# Designing a minibinder for a bacterial GRAM domain-containing protein

Target, a bacterial GRAM domain-containing protein: MKIGDWWLAKQDALINETVEWSFFANRSQSANRAVGGKLFVTNKRLLFSPHYFDYILNGKIWQTELRNVRQIGVLKKGGDVFGGGLRDRLRIDLRDGQTELFVVNNLTKIVERLRSTIIEKE

Starting binder: GLSEEIKKEIKQSAIEMYEETVEEEADEEFLKYLDEFVDFVDEYLEDDSRPFSWATLSDFMFEIVDDYLERKNQ

All structures and binding outcomes here are computed; none has been measured.

## Trial 1

Q: The starting binder is the first template, or running best. Its Ser58 grazes target Asn26, and its Phe62 rests on target Phe24, Val103, Val104 and Asn105. What do S58Q and F62Q do?

A: The variant comes out ahead in the prediction and becomes the template. Gln58 hydrogen-bonds to the target backbone at Ala25 and Gly37, and Gln62 at Val103. Long polar side chains probably suit these exposed strand backbones, though neither mutation is tested alone.

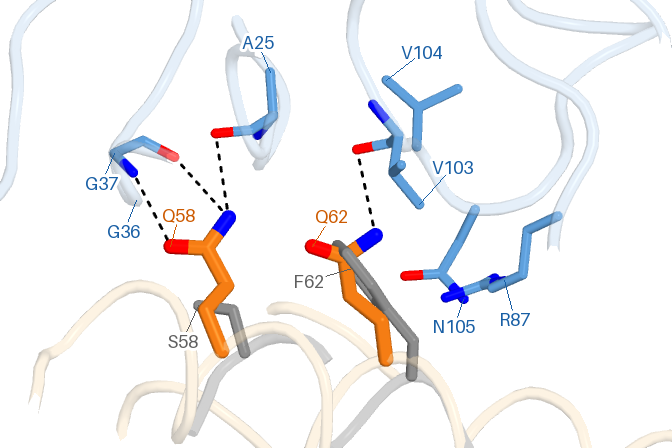
S58Q and F62Q near target Ala25, Gly37 and Val103, with old side chains gray, new ones orange and target residues blue. Here and below, any dashes link polar atoms that lie close in one sampled model; some don't hold up in repeat predictions, and the text doesn't count them.

## Trial 2

Q: Binder Glu20 touches target Phe23 and hydrogen-bonds to the Phe24 backbone, while binder Gln62 bonds to target Val103 and Asn105. How do E20M and Q62K fare?

A: This is a far poorer predicted binder, and the template stays. No reliable pose emerges. Lost hydrogen bonds, or lysine's charge near target Arg87, could be responsible.

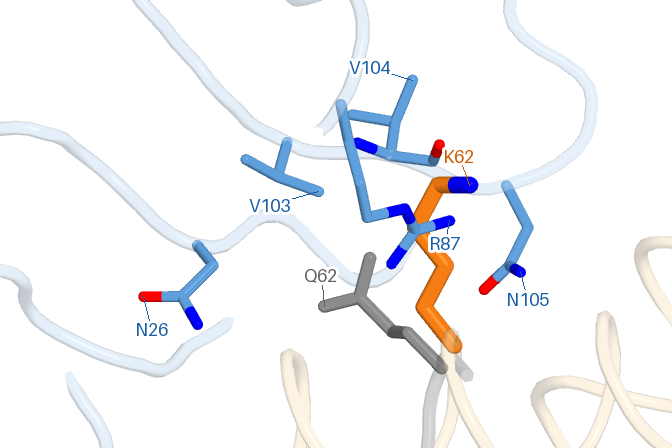
Q62K, overlaid on the template's pose, near target Arg87, Val103 and Asn105.

## Trial 3

Q: Binder Phe52 lies against target Phe53, and binder Asp66 pairs with target Arg87 and Asn105. What follows from F52L and D66S?

A: The pair comes out behind in the prediction and is dropped. Leu52 finds no lasting partner, and Ser66 only brushes target Asn105. Losing the aromatic contact, the salt bridge or both may explain it.

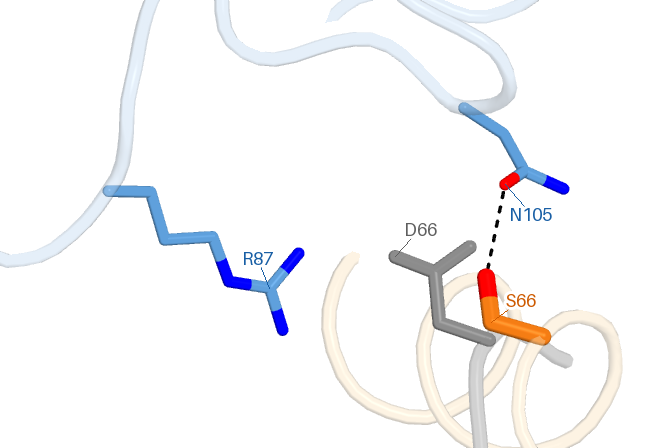
D66S beside target Arg87 and Asn105.

## Trial 4

Q: Binder Glu9, in the first helix, touches target Trp7 and hydrogen-bonds to target His51. What does E9L do?

A: It gives a better predicted binder, which becomes the template. Leu9 nestles against target Trp6, Trp7 and Phe53, and binder Asp66 and Leu69 now reach target Asn106. The aromatic patch apparently prefers a hydrophobic side chain to a charged one.

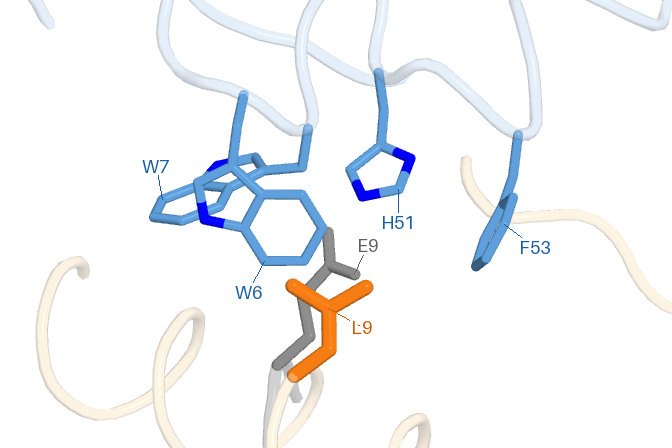
E9L among target Trp6, Trp7, His51 and Phe53.

## Trial 5

Q: Binder Gln62, in the third helix, hydrogen-bonds to the target's Val103 backbone and contacts its Asn105. What happens with Q62L?

A: The prediction is about level, so Gln62 stays. Leu62 loses the Val103 bond but lies against target Val103, Val104 and Asn105. Hydrophobic packing seems to compensate.

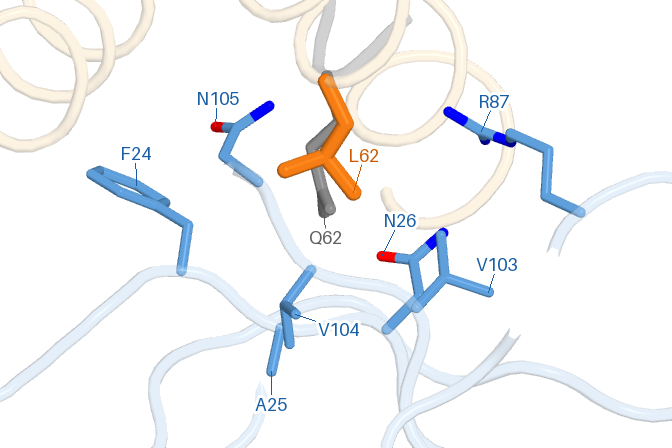
Q62L beside target Val103, Val104 and Asn105.

## Trial 6

Q: Binder Trp54 covers target Gly36, His51 and Phe53, with a backbone hydrogen bond to target Asp54. How does W54Y compare?

A: Tyrosine makes a poorer predicted binder, and Trp54 is retained. Tyr54 keeps these contacts except the one with Gly36. Its smaller ring probably fills the site less well.

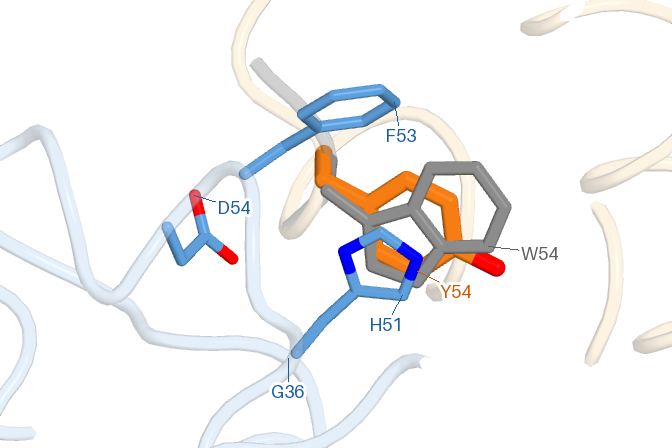
W54Y with target Gly36, His51, Phe53 and Asp54.

## Trial 7

Q: Binder Glu20 engages target Phe23, Phe24 and, through a salt bridge, Lys38. Binder Ala55 sits against target Ala34 and Val35. What do E20L and A55T do?

A: They come out far behind in the prediction and are discarded. The model cannot place the binder with confidence. Leucine cannot make glutamate's polar bonds, and branched threonine may crowd the target strand.

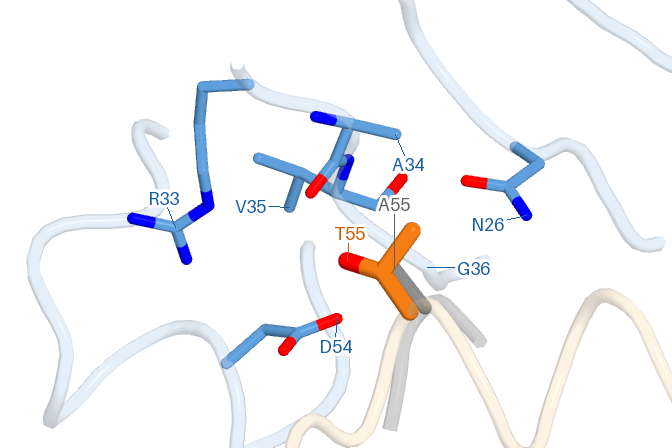
A55T, overlaid on the template's pose, near target Ala34 and Val35.

## Trial 8

Q: Binder Met17 rests on target Phe24 and Asn105, and binder Asp59 forms a salt bridge with target Arg87. What comes of M17E and D59N?

A: The result is a much poorer predicted binder, leaving the template unchanged. Its pose is uncertain. One mutation puts charge against an aromatic ring and the other removes an ion pair; either could be costly.

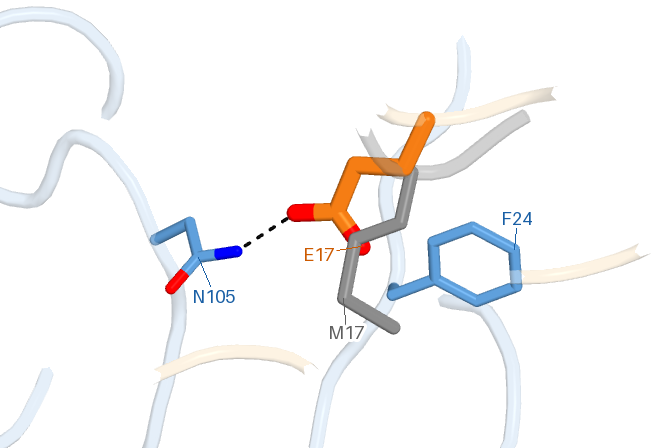
M17E near target Phe24 and Asn105.

## Trial 9

Q: Binder Glu16 touches target Phe24 and pairs with Lys38, but lies near the like-charged target Asp5. Binder Glu63 skims target Arg87. How do E16N and E63Y fare?

A: The variant falls far behind in the prediction and is set aside. Asn16 keeps only the Phe24 contact, Tyr63 leans on Arg87, and binder Leu69 leaves target Asn106. The lost salt bridge may matter, but these contacts hardly explain so large a drop.

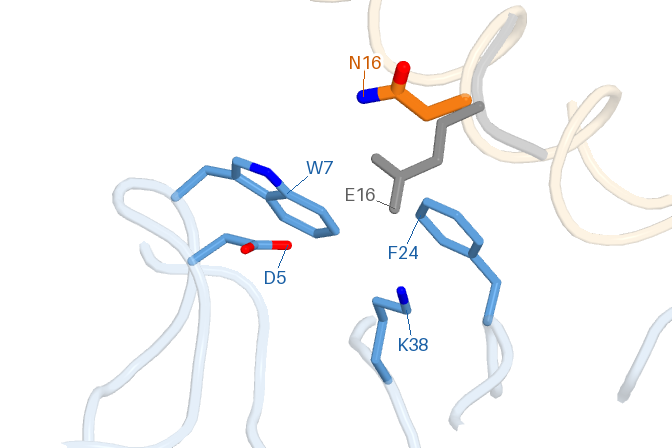
E16N among target Asp5, Trp7, Phe24 and Lys38.

## Trial 10

Q: Binder Gln58 lies over target Gly36 and hydrogen-bonds to the backbone of Ala25 and Gly37. What does Q58H do?

A: This mutation yields a far poorer predicted binder, so Gln58 remains. No dependable pose is found. A rigid ring probably cannot reach both backbone partners as glutamine's flexible amide does.

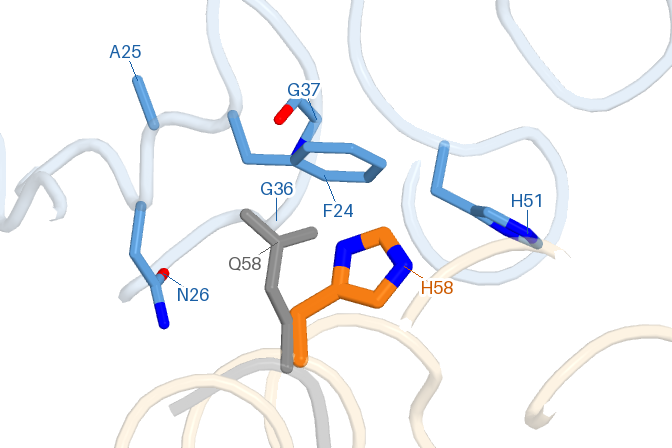
Q58H, overlaid on the template's pose, near target Ala25, Gly36 and Gly37.

## Trial 11

Q: Binder Glu16 contacts target Phe24 and Lys38, close to target Asp5, while the binder's loop residue Ala26 has no regular partner. What follows from E16L and A26P?

A: Together they come out ahead in the prediction and enter the template. Leu16 rests on Phe24, shedding both the salt bridge and the repulsion, and Pro26 makes no lasting contact. Asn16 also shed the charge, so leucine's hydrophobicity may be what helps, or proline may stiffen the loop.

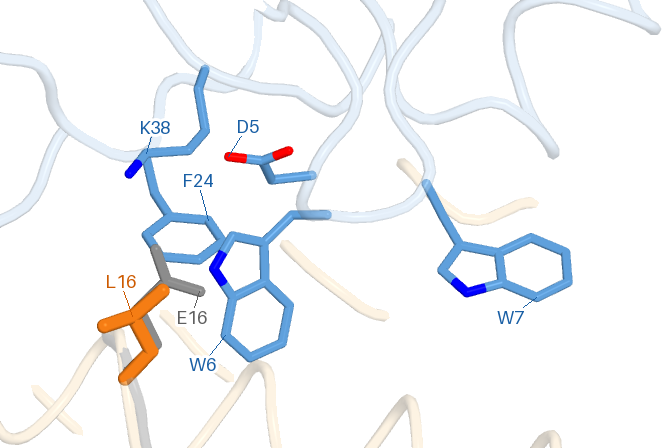
E16L among target Asp5, Trp7, Phe24 and Lys38.

## Trial 12

Q: In this template, neither binder Phe52 nor Leu57 touches the target consistently. What do F52Q and L57I do?

A: The prediction hardly moves, and the template is kept. Neither new residue engages the target, which probably explains the tolerance.

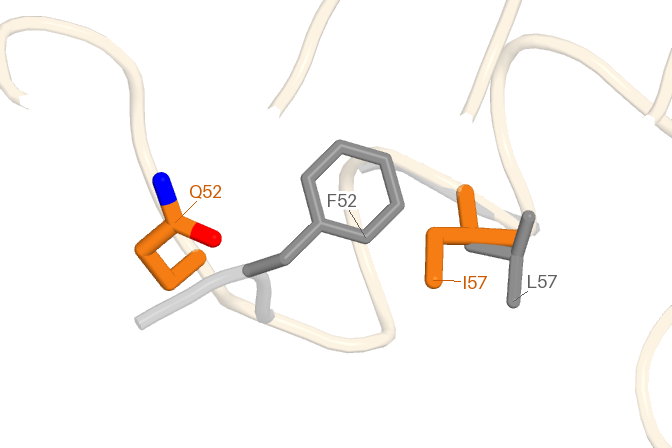
F52Q and L57I, with no target residue close enough to draw.

## Trial 13

Q: Binder Leu16 lies against target Phe24. How does L16M compare?

A: The two are roughly equal as predicted binders, and Leu16 stays. Met16 touches target Trp7 as well as Phe24. Either hydrophobic side chain seems adequate here.

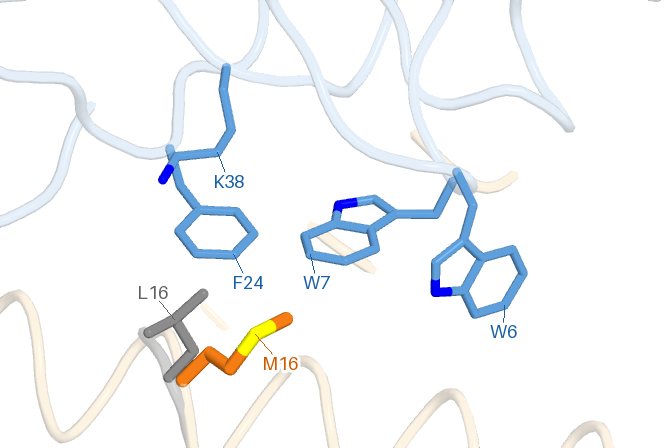
L16M beside target Trp7 and Phe24.

## Trial 14

Q: Binder Ile6 presses on target Phe53, while binder Phe52 lacks a stable contact. What happens with I6T and F52Q?

A: The pair comes out well behind in the prediction, a large loss, and is not kept. The binder has no convincing placement. F52Q was tolerated in trial 12, so suspicion falls on the smaller, more polar Thr6.

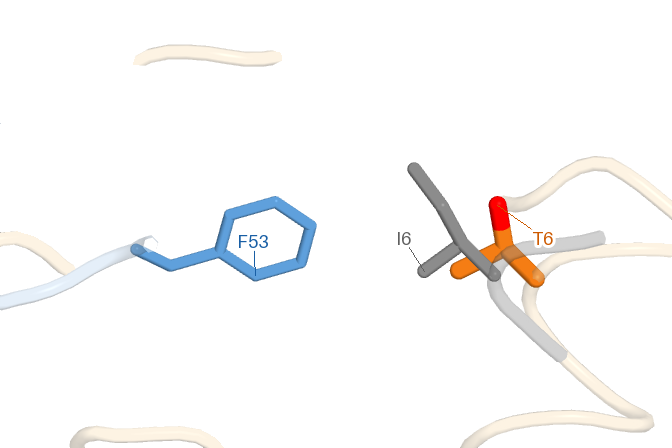
I6T, overlaid on the template's pose, near target Phe53.

## Trial 15

Q: Binder Trp54 contacts target His51, Phe53 and Asp54, and binder Gln62 bonds to target Val103 and Asn105. How do W54M and Q62S fare?

A: They make a much poorer predicted binder, and the template holds. The pose is unresolved. Methionine lacks the broad ring and serine may be too short, but their effects cannot be separated.

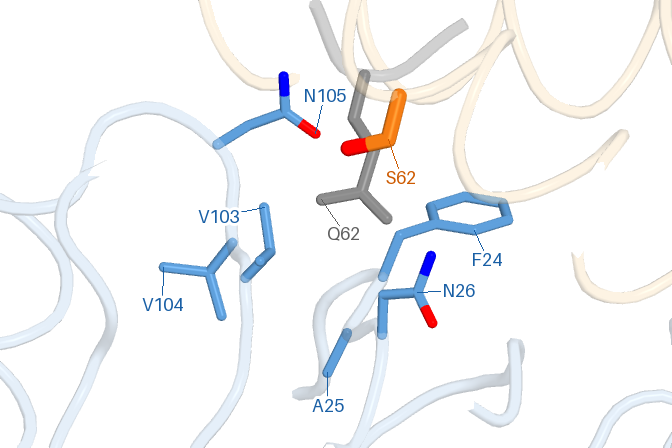
Q62S, overlaid on the template's pose, near target Val103, Val104 and Asn105.

## Trial 16

Q: Binder Trp54 lies on target His51 and Phe53, and binder Glu63 has only a glancing contact with target Arg87. What do W54K and E63D do?

A: In the prediction this variant comes out far behind, so neither mutation is adopted. No trustworthy pose appears. Replacing an aromatic ring with a charge is the likelier cause, although E63D may contribute.

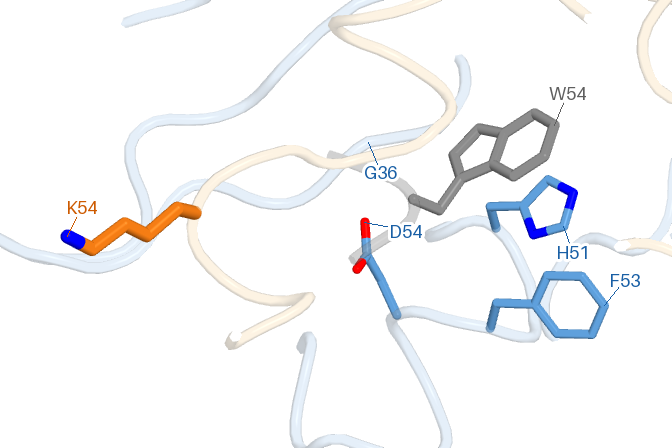
W54K, overlaid on the template's pose, near target His51, Phe53 and Asp54.

## Trial 17

Q: Binder Glu20 engages target Phe23, Phe24 and Lys38. Binder Ala55 touches target Ala34 and Val35, with backbone bonds to Asn26 and Asp54. What comes of E20N and A55G?

A: A far poorer predicted binder results, and the template stands. The model settles on no clear pose. Asparagine is shorter and uncharged, while glycine removes a packing methyl group and may loosen the helix.

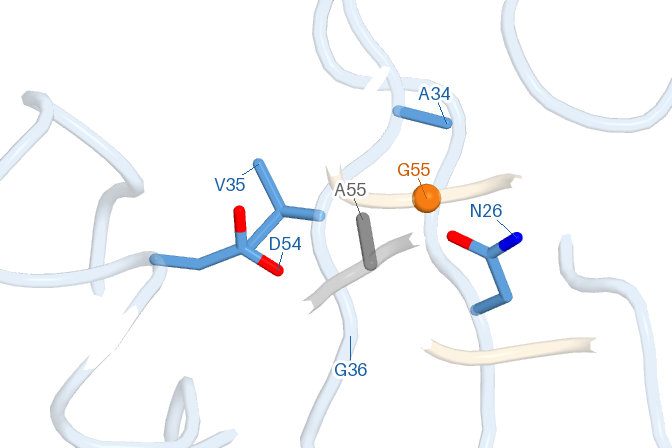
A55G near target Asn26, Ala34, Val35 and Asp54.

## What this target wants from a binder

The best design carries E9L, E16L, A26P, S58Q and F62Q, and is a far better predicted binder than the start.

Final binder: GLSEEIKKLIKQSAILMYEETVEEEPDEEFLKYLDEFVDFVDEYLEDDSRPFSWATLQDFMQEIVDDYLERKNQ

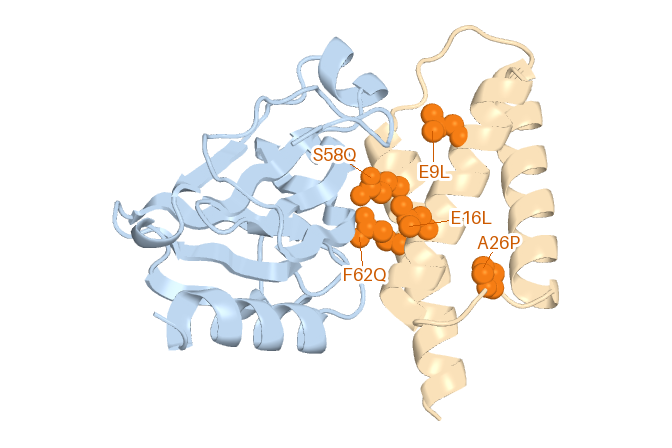
The final complex, with the target pale blue, the binder pale orange and side chains that differ from the start as orange spheres.

The predictions favor hydrophobic side chains on the target's aromatic residues: binder Ile6 and Leu9 at the Trp7 and Phe53 patch, leucine or methionine at binder position 16 and Met17 on target Phe24, and binder Trp54 on target His51 and Phe53.

Along the target's strands, they favor binder Gln58 for backbone hydrogen bonds, a small Ala55, and glutamine or leucine at position 62. Binder Glu20 pairs with target Lys38, Asp59 with target Arg87, and Asp66 with target Asn105 and Asn106.

The predictions argue against histidine at binder position 58, a smaller side chain at 54 and a return to glutamate at 9. Replacing binder Ile6, Met17, Glu20, Ala55, Asp59 or Asp66 also looks risky, though each was changed only alongside another mutation.